Engineer: This mostly helical site mixes greasy side chains with acidic and amide groups, so a binder must cover the former without leaving the latter short of hydrogen bonds. The target is a bacterial DUF4351 domain-containing protein, possibly just one domain, and the binder is a nanobody.

Target sequence: MQITTSWMRQGIEQGIEREKTLILRQIKRKLGEINPALETKIMQLSIDDVEVLGEALFDFSTVEDLINWLNTLTA

Starting nanobody: QVQLQESGGGLVQPGGSLRLSCAASGFTLSFYRMSWVRQAPGEGREWVSDILGPQIRTYYADSVKGRFTIARDNVKNTLYLLMDSLKSDDTAVYYCARGLWDRDTGEDTYYWGQGTQVTVSS

Structure prediction before any mutation:
């Protein structure tokens, strides 16, 4: 049985948000500034998809790689 | 530079099988939608199959569903089309294609290989 309280859930949500923010900063440092619509897409990803993005980021060379990768998640 | 090179085509009898390969260079294959498309003599190009995404999703045209399997090998950066139960209607040049999301139009565009001939002859 898993027990979750409101303050535990808030802490988990804050941790997820911090991870997304870190990944987004890393994307910007590696690829440069990106379109705000792309930032919004990234902040709306599931935590599992954000973690996969964080791994794929090491092999991205261009913003084109990022855009096409993101589009493969929903098509 | 982006390159796609198809291979594995040939002459086969109806009911036979072939495996097509598409070696990709100049980009990471798994970051993009990858497709097989075919063109029969005197016909337009017909979409056959797609593979995309880190959680691997595959799609097939109704005409090949259940007979063809698309796969990719991310270590070799190679796309495959496994074709079983081949029919004369499958005779075509088969092309490997890389999808490219065009942010200006919001539509996919494609980069094509040179194709490999598949001939199913009774």
């Amino acid at each position: 049985m898993q027990i979750t309280t409101s303050w535990m859930r808030q802490g988990i949500e804050q941790g997820i948000e911090r991870e997304k923010t870190l990944i987004l900063r890393q994307i910007k440092r590696k690829l440069g500034e990106i379109n705000p619509a792309l930032e919004t897409k990234i902040m709306q990803l599931s935590i599992d998809d954000v973690e996969v993005l964080g791994e794929a980021l090491f092999d991205f060379s261009t913003v084109e790689d990022l855009i096409n990768w993101l589009n493969t998640l929903t098509a | 530079q982006v390159q796609l090179q198809e291979s594995g085509g040939g002459l086969v009898q109806p009911g036979g099988s072939l495996r097509l390969s598409c070696a990709a260079s100049g980009f990471t294959l798994s970051f993009y939608r990858m497709s097989w498309v075919r063109q029969a003599p005197g016909e337009g190009r017909e979409w056959v199959s797609d593979i995309l995404g880190p959680q691997i999703r595959t799609y097939y045209a109704d005409s090949v569903k259940g007979r063809f399997t698309i796969a990719r090998d991310n270590v070799k950066n190679t796309l495959y089309l496994l074709m079983d139960s081949l029919k004369s209607d499958d005779t075509a040049v088969y092309y490997c294609a890389r999808g490219l999301w065009d942010r200006d139009t919001g539509e996919d565009t494609y980069y094509w290989g040179q194709g490999t001939q598949v001939t199913v002859s009774s």

How do they meet?

Analyst: Every structure and outcome here is a computed prediction, unconfirmed by experiment. Numbering runs sequentially along each chain, without an antibody scheme. Among the nanobody's binding loops, CDR1 lies against target Phe60, Asp65 and Trp69, CDR2 covers target Val52 and the chain's end, and CDR3 meets target Glu64, Ile67, Asn68 and Asn71. Each round makes swaps in the best nanobody so far, the parent, and is compared with it.

Engineer: What does valine in place of Pro54 do in CDR2?

Analyst: It is predicted to be very harmful. Proline rests against target Val52, Trp69 and Leu73, while the variant has no reliable pose. Valine is also nonpolar, so the ring's shape or backbone constraint probably matters.

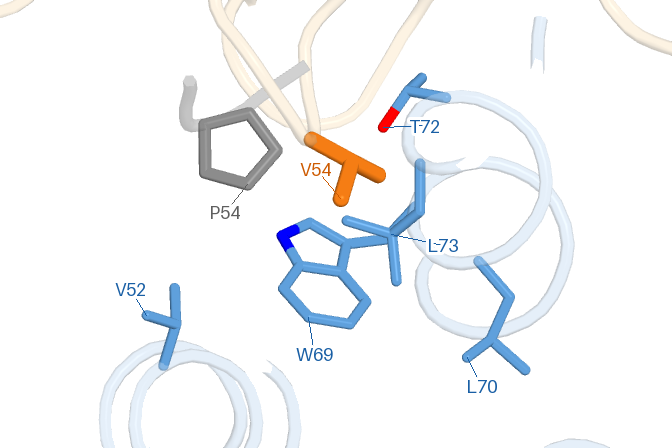
Valine (orange) in place of Pro54 (gray), overlaid on the parent's pose near target Val52, Trp69 and Leu73 (blue). Here and below, any dashes link polar atoms that lie close in one sampled model; the text counts only contacts that most of the models share.

Engineer: And phenylalanine in place of Arg33, in CDR1?

Analyst: That variant is predicted to bind far more weakly. Arginine only grazes target Thr72 and Ala75, so its contacts don't explain why the placement becomes uncertain.

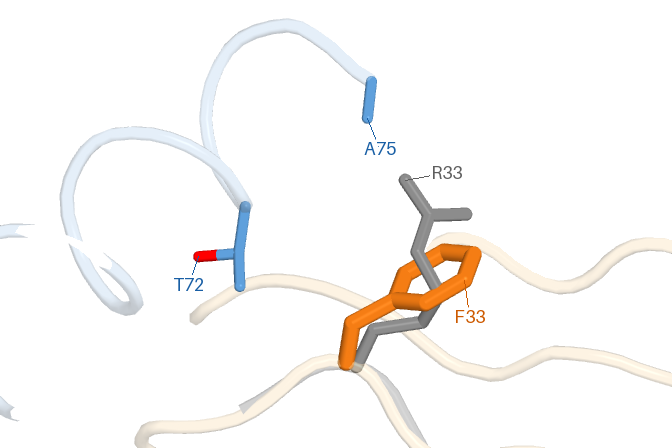
Phenylalanine in place of Arg33, overlaid on the parent's pose near target Thr72 and Ala75.

Engineer: What about leucine in place of both Arg33 and Pro54?

Analyst: The predicted effect is strongly negative, and no dependable complex emerges. Losing proline's fit against target Trp69 and its neighbours may contribute, but either swap could be responsible.

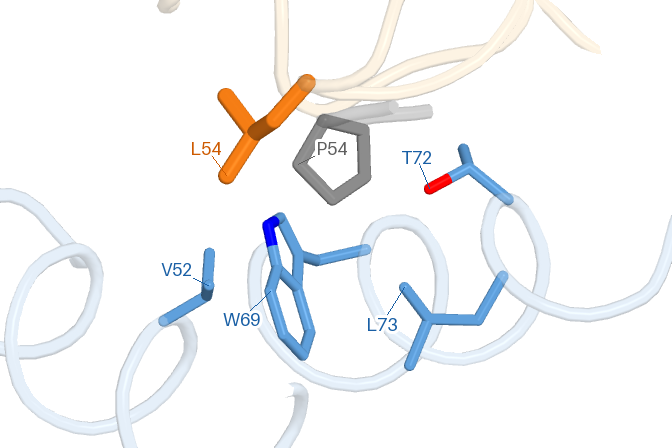
Leucine in place of Pro54, overlaid on the parent's pose near target Val52, Trp69 and Leu73.

Engineer: Glutamine in place of Tyr32 in CDR1, with tyrosine in place of Arg57 in CDR2?

Analyst: This is a much poorer predicted binder, with no settled pose. In the parent, Tyr32 hydrogen-bonds to target Asp65, and Arg57 to the backbone of target Thr72, Leu73 and Ala75. Arginine can donate to several carbonyls at once, which tyrosine cannot match, though the pair obscures which loss counts.

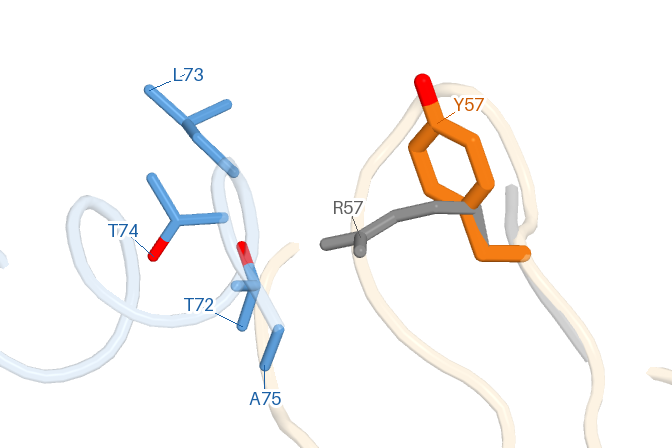
Tyrosine in place of Arg57, overlaid on the parent's pose near target Thr72 through Ala75.

Engineer: How does glutamate in place of Asp108 fare, in CDR3?

Analyst: It is predicted to be helpful and joins the parent. The side chain grows by one carbon and keeps its charge. Neither version touches the target consistently, so contacts leave the gain unexplained.

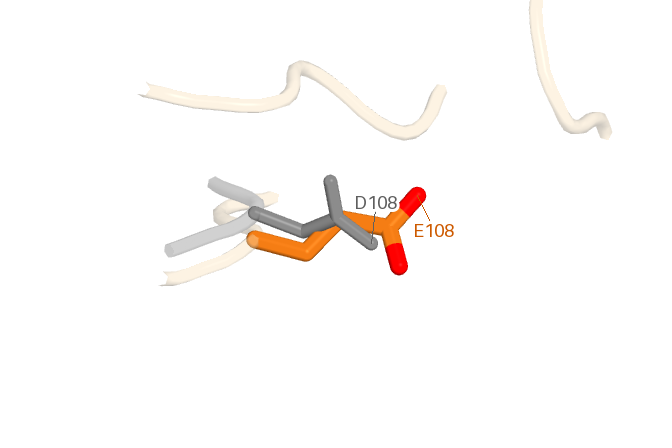
Glutamate in place of Asp108, with no target residue near enough to draw.

Engineer: Tyrosine in place of Trp101, also in CDR3?

Analyst: The variant is predicted to bind more tightly and becomes the parent. Both residues lie against target Asn71 and hydrogen-bond through their backbone to target Asn68. Binder Arg103 now reaches target Leu38, so the smaller ring may let the loop settle differently.

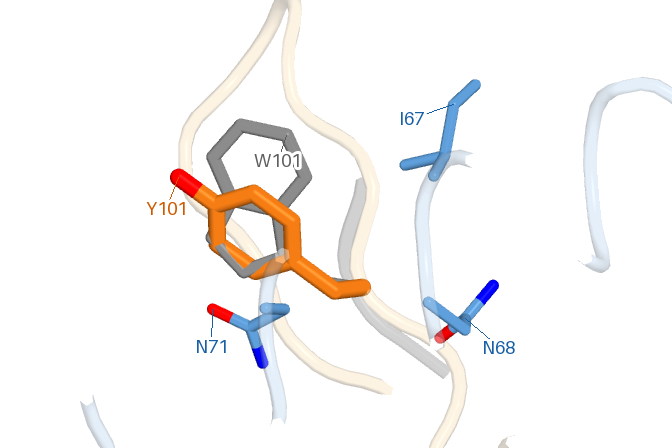
Tyrosine in place of Trp101, beside target Ile67, Asn68 and Asn71.

Engineer: Suppose phenylalanine goes in place of Tyr32, and asparagine in place of CDR2's Leu52?

Analyst: Together they are predicted to be very harmful, leaving no convincing pose. Phenylalanine lacks the hydroxyl that tyrosine can offer target Asp65. Asparagine puts a polar amide where leucine nestles against target Thr72 and Ala75. Either change could be costly.

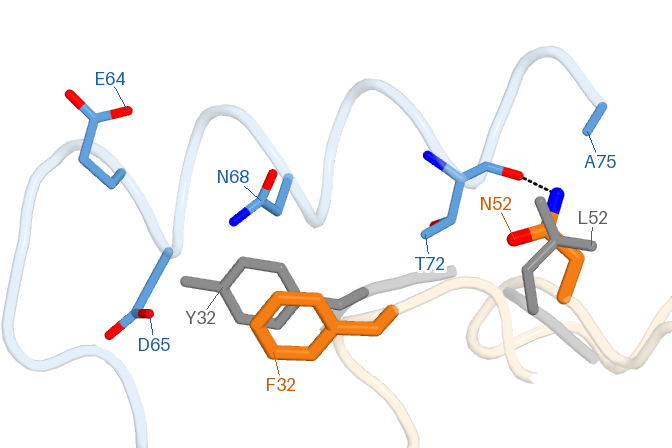
Phenylalanine in place of Tyr32 and asparagine in place of Leu52, near target Asp65, Asn68, Thr72 and Ala75.

Engineer: Tyrosine in place of Gln55 in CDR2, with phenylalanine in place of Arg103 in CDR3?

Analyst: That is a better predicted binder, and both swaps carry forward. Glutamine has no lasting contact, whereas binder Tyr55 hydrogen-bonds to target Asp49 and leans on target Val52. Binder Phe103 keeps arginine's contact with target Leu38 and adds target Ala37 and Ile67, a nonpolar patch that should suit an uncharged ring. Both plausibly contribute.

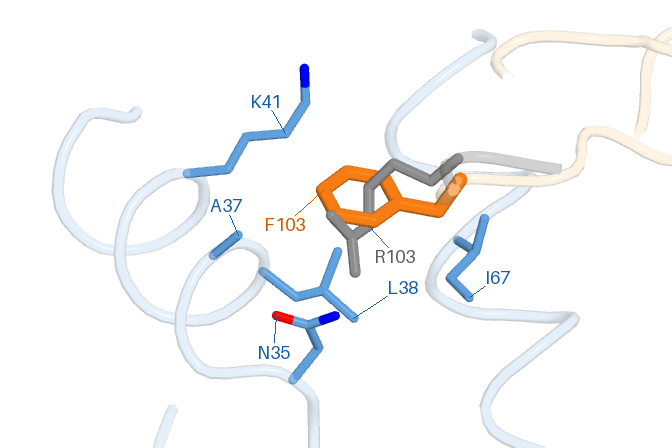
Phenylalanine in place of Arg103, beside target Ala37, Leu38 and Ile67.

Engineer: What of glycine in place of Phe31 in CDR1, plus asparagine in place of Gly53 in CDR2?

Analyst: The predicted effect is strongly negative, and the nanobody cannot be placed with confidence. The first swap removes a ring that covers target Asp59, Phe60, Asp65 and Trp69. The second adds bulk where glycine skims target Thr72. Lost packing and crowding are both possible causes.

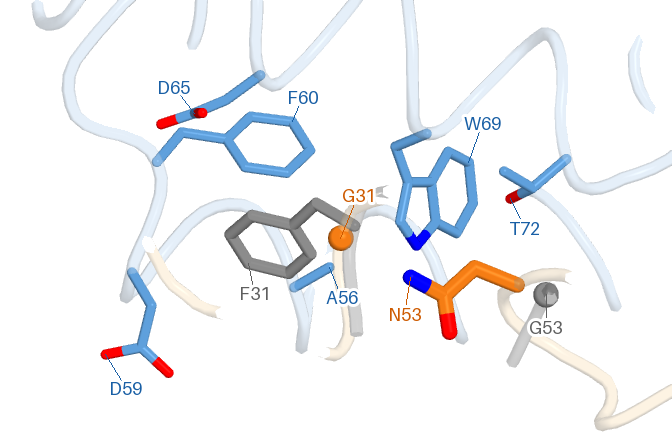
Glycine in place of Phe31 and asparagine in place of Gly53, overlaid on the parent's pose near target Phe60, Trp69 and Thr72.

Engineer: Glycine in place of Arg57, and lysine in place of CDR3's Asp104?

Analyst: The pair is predicted to bind much more weakly, without a trustworthy pose. Glycine has no side chain to replace arginine's hydrogen bond to the backbone of target Leu73. Binder Asp104 only brushes target Asn35, but reversing its charge could also matter.

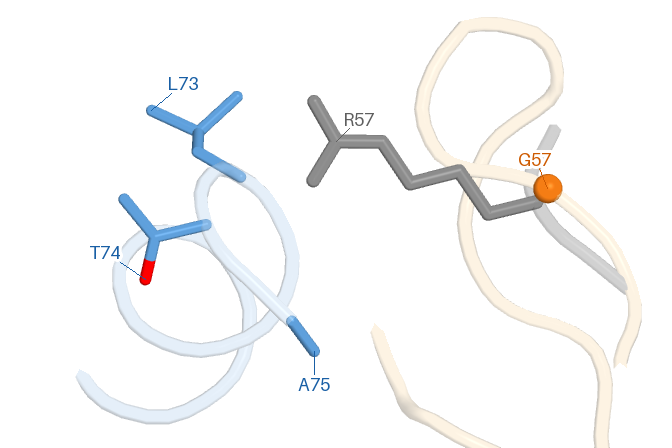
Glycine in place of Arg57, overlaid on the parent's pose near target Leu73, Thr74 and Ala75.

Engineer: And glycine in place of Tyr55 alone?

Analyst: It is predicted to be very harmful, and no clear binding arrangement remains. Tyrosine's hydrogen bond to target Asp49 and contact with target Val52 therefore look valuable, although glycine may also loosen the loop.

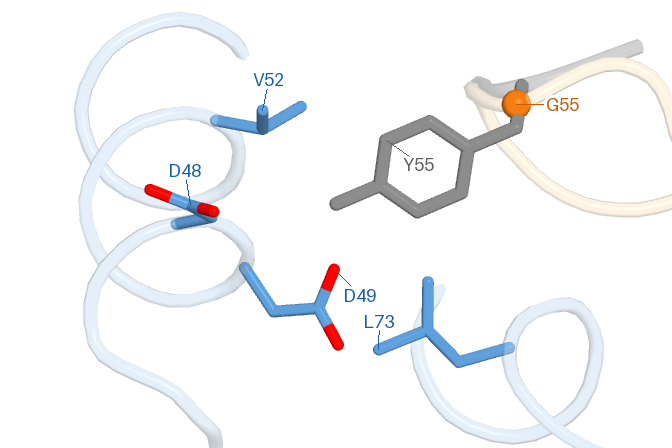
Glycine in place of Tyr55, near target Asp49 and Val52.

Engineer: In CDR3, leucine in place of Gly99 and asparagine in place of Leu100?

Analyst: The predicted effect is positive, so both enter the parent. Binder position 99 still grazes target Asn68 and now target Asn71 too, while position 100 stays lightly against target Glu64 and Asn68. Such faint contacts neither explain the gain nor assign it to one swap.

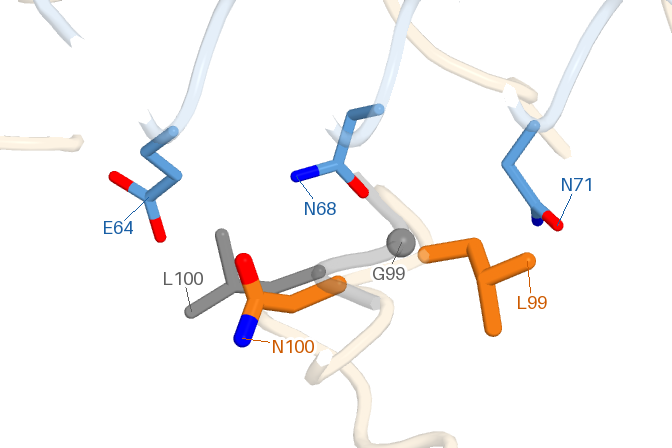
Leucine in place of Gly99 and asparagine in place of Leu100, near target Glu64, Asn68 and Asn71.

Engineer: How about glutamate in place of Pro54, with tyrosine in place of Phe103?

Analyst: This is a far poorer predicted binder. Glutamate gains a hydrogen bond to target Trp69 but loses contact with target Leu73, and binder Arg57 loses its bond to that residue's backbone. Tyrosine gives up phenylalanine's contact with target Ala37. Both swaps bring polar groups onto greasy surfaces, where shedding water may cost more than one new bond repays.

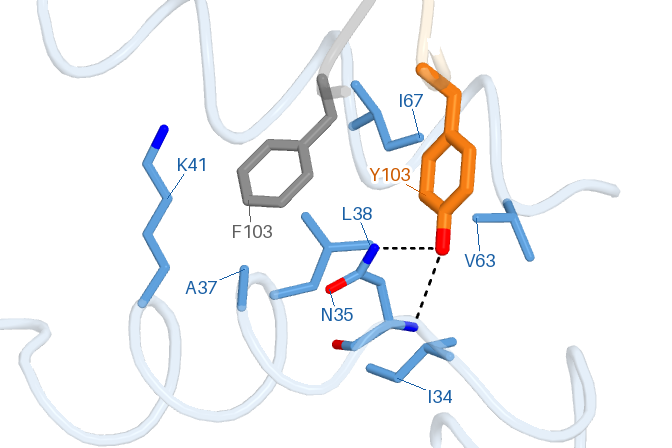
Tyrosine in place of Phe103, near target Asn35, Ala37, Leu38 and Ile67.

Engineer: Asparagine in place of Tyr32, and proline in place of Tyr101?

Analyst: The combination is predicted to be very harmful and yields no credible pose. Asparagine may be too short to reproduce tyrosine's bond to target Asp65. Proline removes the aromatic ring lying against target Ile67 and Asn71 and, lacking a backbone NH, may disrupt the hydrogen bond to target Asn68.

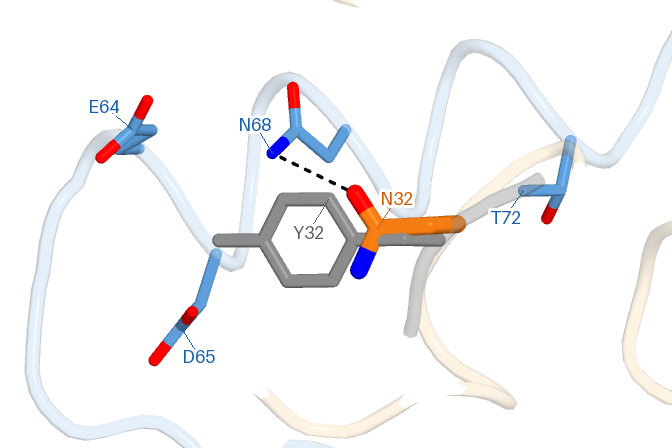
Asparagine in place of Tyr32, near target Asp65 and Asn68.

Engineer: What does valine in place of Leu99 do?

Analyst: It is predicted to be harmless but no real improvement, so leucine stays. Valine still brushes target Asn68 but no longer target Asn71, and binder Arg57 stops resting against target Ala75. Those lost contacts seem to matter little.

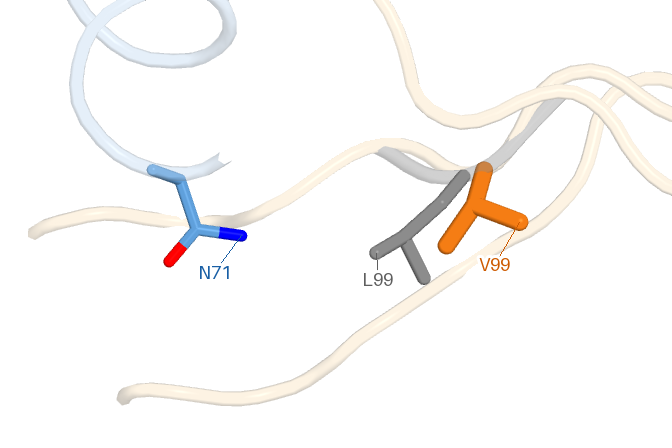
Valine in place of Leu99, near target Asn71.

Engineer: Lysine in place of Tyr32, with glutamate in place of Tyr55?

Analyst: That design is predicted to bind far more weakly, and its position on the target is unresolved. Lysine could in principle pair with target Asp65, but it sacrifices the ring lying against target Asp65 and Asn68. Glutamate may repel target Asp49, where tyrosine offers a hydrogen bond. Their effects cannot be separated.

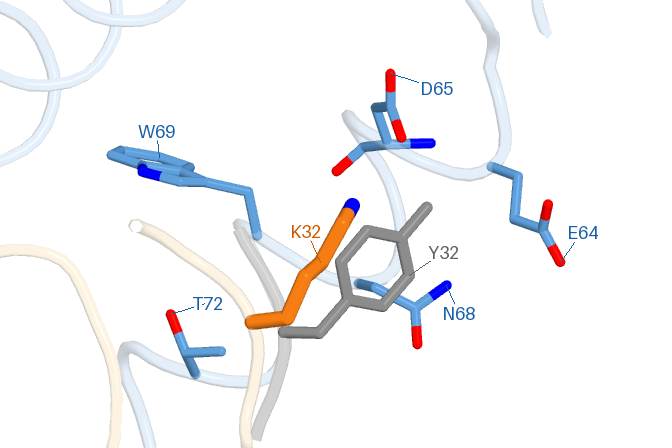
Lysine in place of Tyr32, overlaid on the parent's pose near target Asp65 and Asn68.

Engineer: And histidine in place of Phe31?

Analyst: The predicted effect is strongly negative. Histidine keeps the backbone hydrogen bond with target Trp69 and still touches target Asp59, Phe60 and Trp69, but loses target Ala56 and Asp65. Packing also disappears between binder Tyr32 and target Asp65, and between binder Pro54 and target Trp69. A smaller, more polar ring apparently fills this spot less well and unsettles its neighbours.

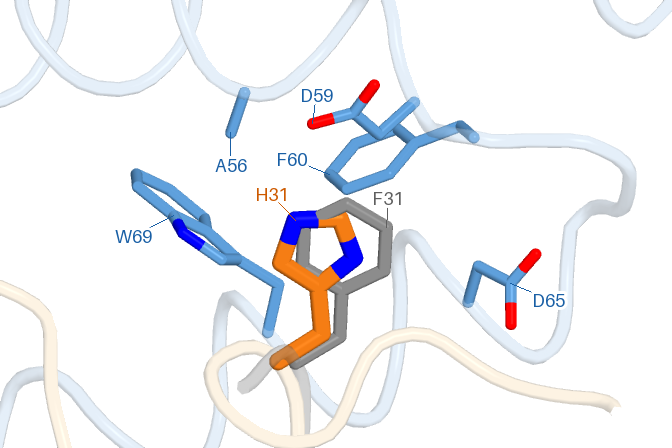
Histidine in place of Phe31, near target Ala56, Phe60, Asp65 and Trp69.

Engineer: Asparagine in place of Phe31, with tryptophan in place of Arg57?

Analyst: It is a much poorer predicted binder, lacking a reliable pose. A small amide probably cannot cover target Phe60 and Trp69 as phenylalanine does. Tryptophan has one side-chain donor, whereas arginine bonds to the backbone of both target Thr72 and Leu73. Either loss might suffice.

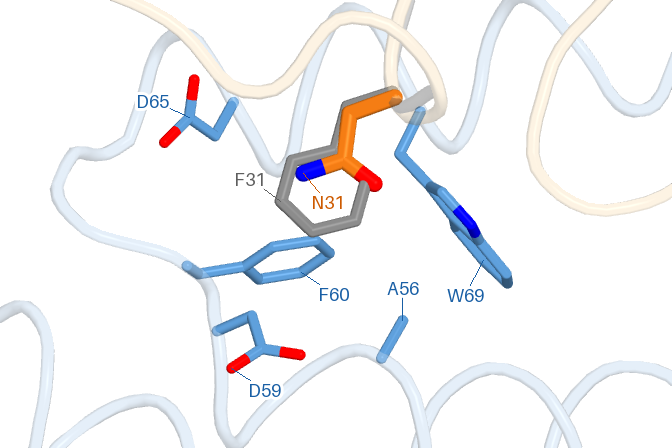
Asparagine in place of Phe31, overlaid on the parent's pose near target Phe60 and Trp69.

Engineer: Which design comes out best overall?

Analyst: The one carrying Tyr55, Leu99, Asn100, Tyr101, Phe103 and Glu108, a far better predicted binder than the start. Its confidently modelled interface also includes a salt bridge from binder Arg98 to target Glu64 and a hydrogen bond from binder Asp104 to target Asn35.

Its sequence: QVQLQESGGGLVQPGGSLRLSCAASGFTLSFYRMSWVRQAPGEGREWVSDILGPYIRTYYADSVKGRFTIARDNVKNTLYLLMDSLKSDDTAVYYCARLNYDFDTGEETYYWGQGTQVTVSS

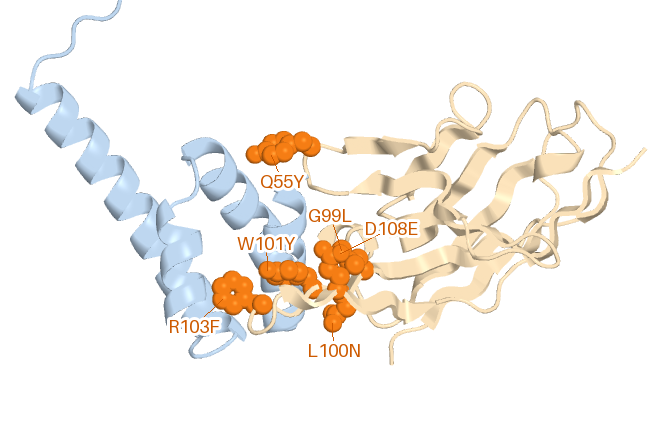
The whole final complex, with the target pale blue, the binder pale orange and side chains that differ from the start as orange spheres.

Engineer: So what does this target want from a binder?

Analyst: The predictions favor a nonpolar core, with binder Phe31 and Pro54 flanking target Trp69. Around it they favor aromatic side chains: binder Tyr55 at target Asp49 and Val52, Tyr101 at target Ile67 and Asn71, and probably Phe103 on target Ala37 and Leu38. Hydrogen-bond donors appear to complete the site, with binder Tyr32 at target Asp65 and Arg57 at the backbone near the target's end, though neither is ever swapped alone.

Binder position 99 accepts leucine or valine. The predictions argue against smaller or more polar residues at binder position 31, against replacing Pro54 or stripping away Tyr55, and against assuming that a residue with little contact, such as binder Arg33, is free to change.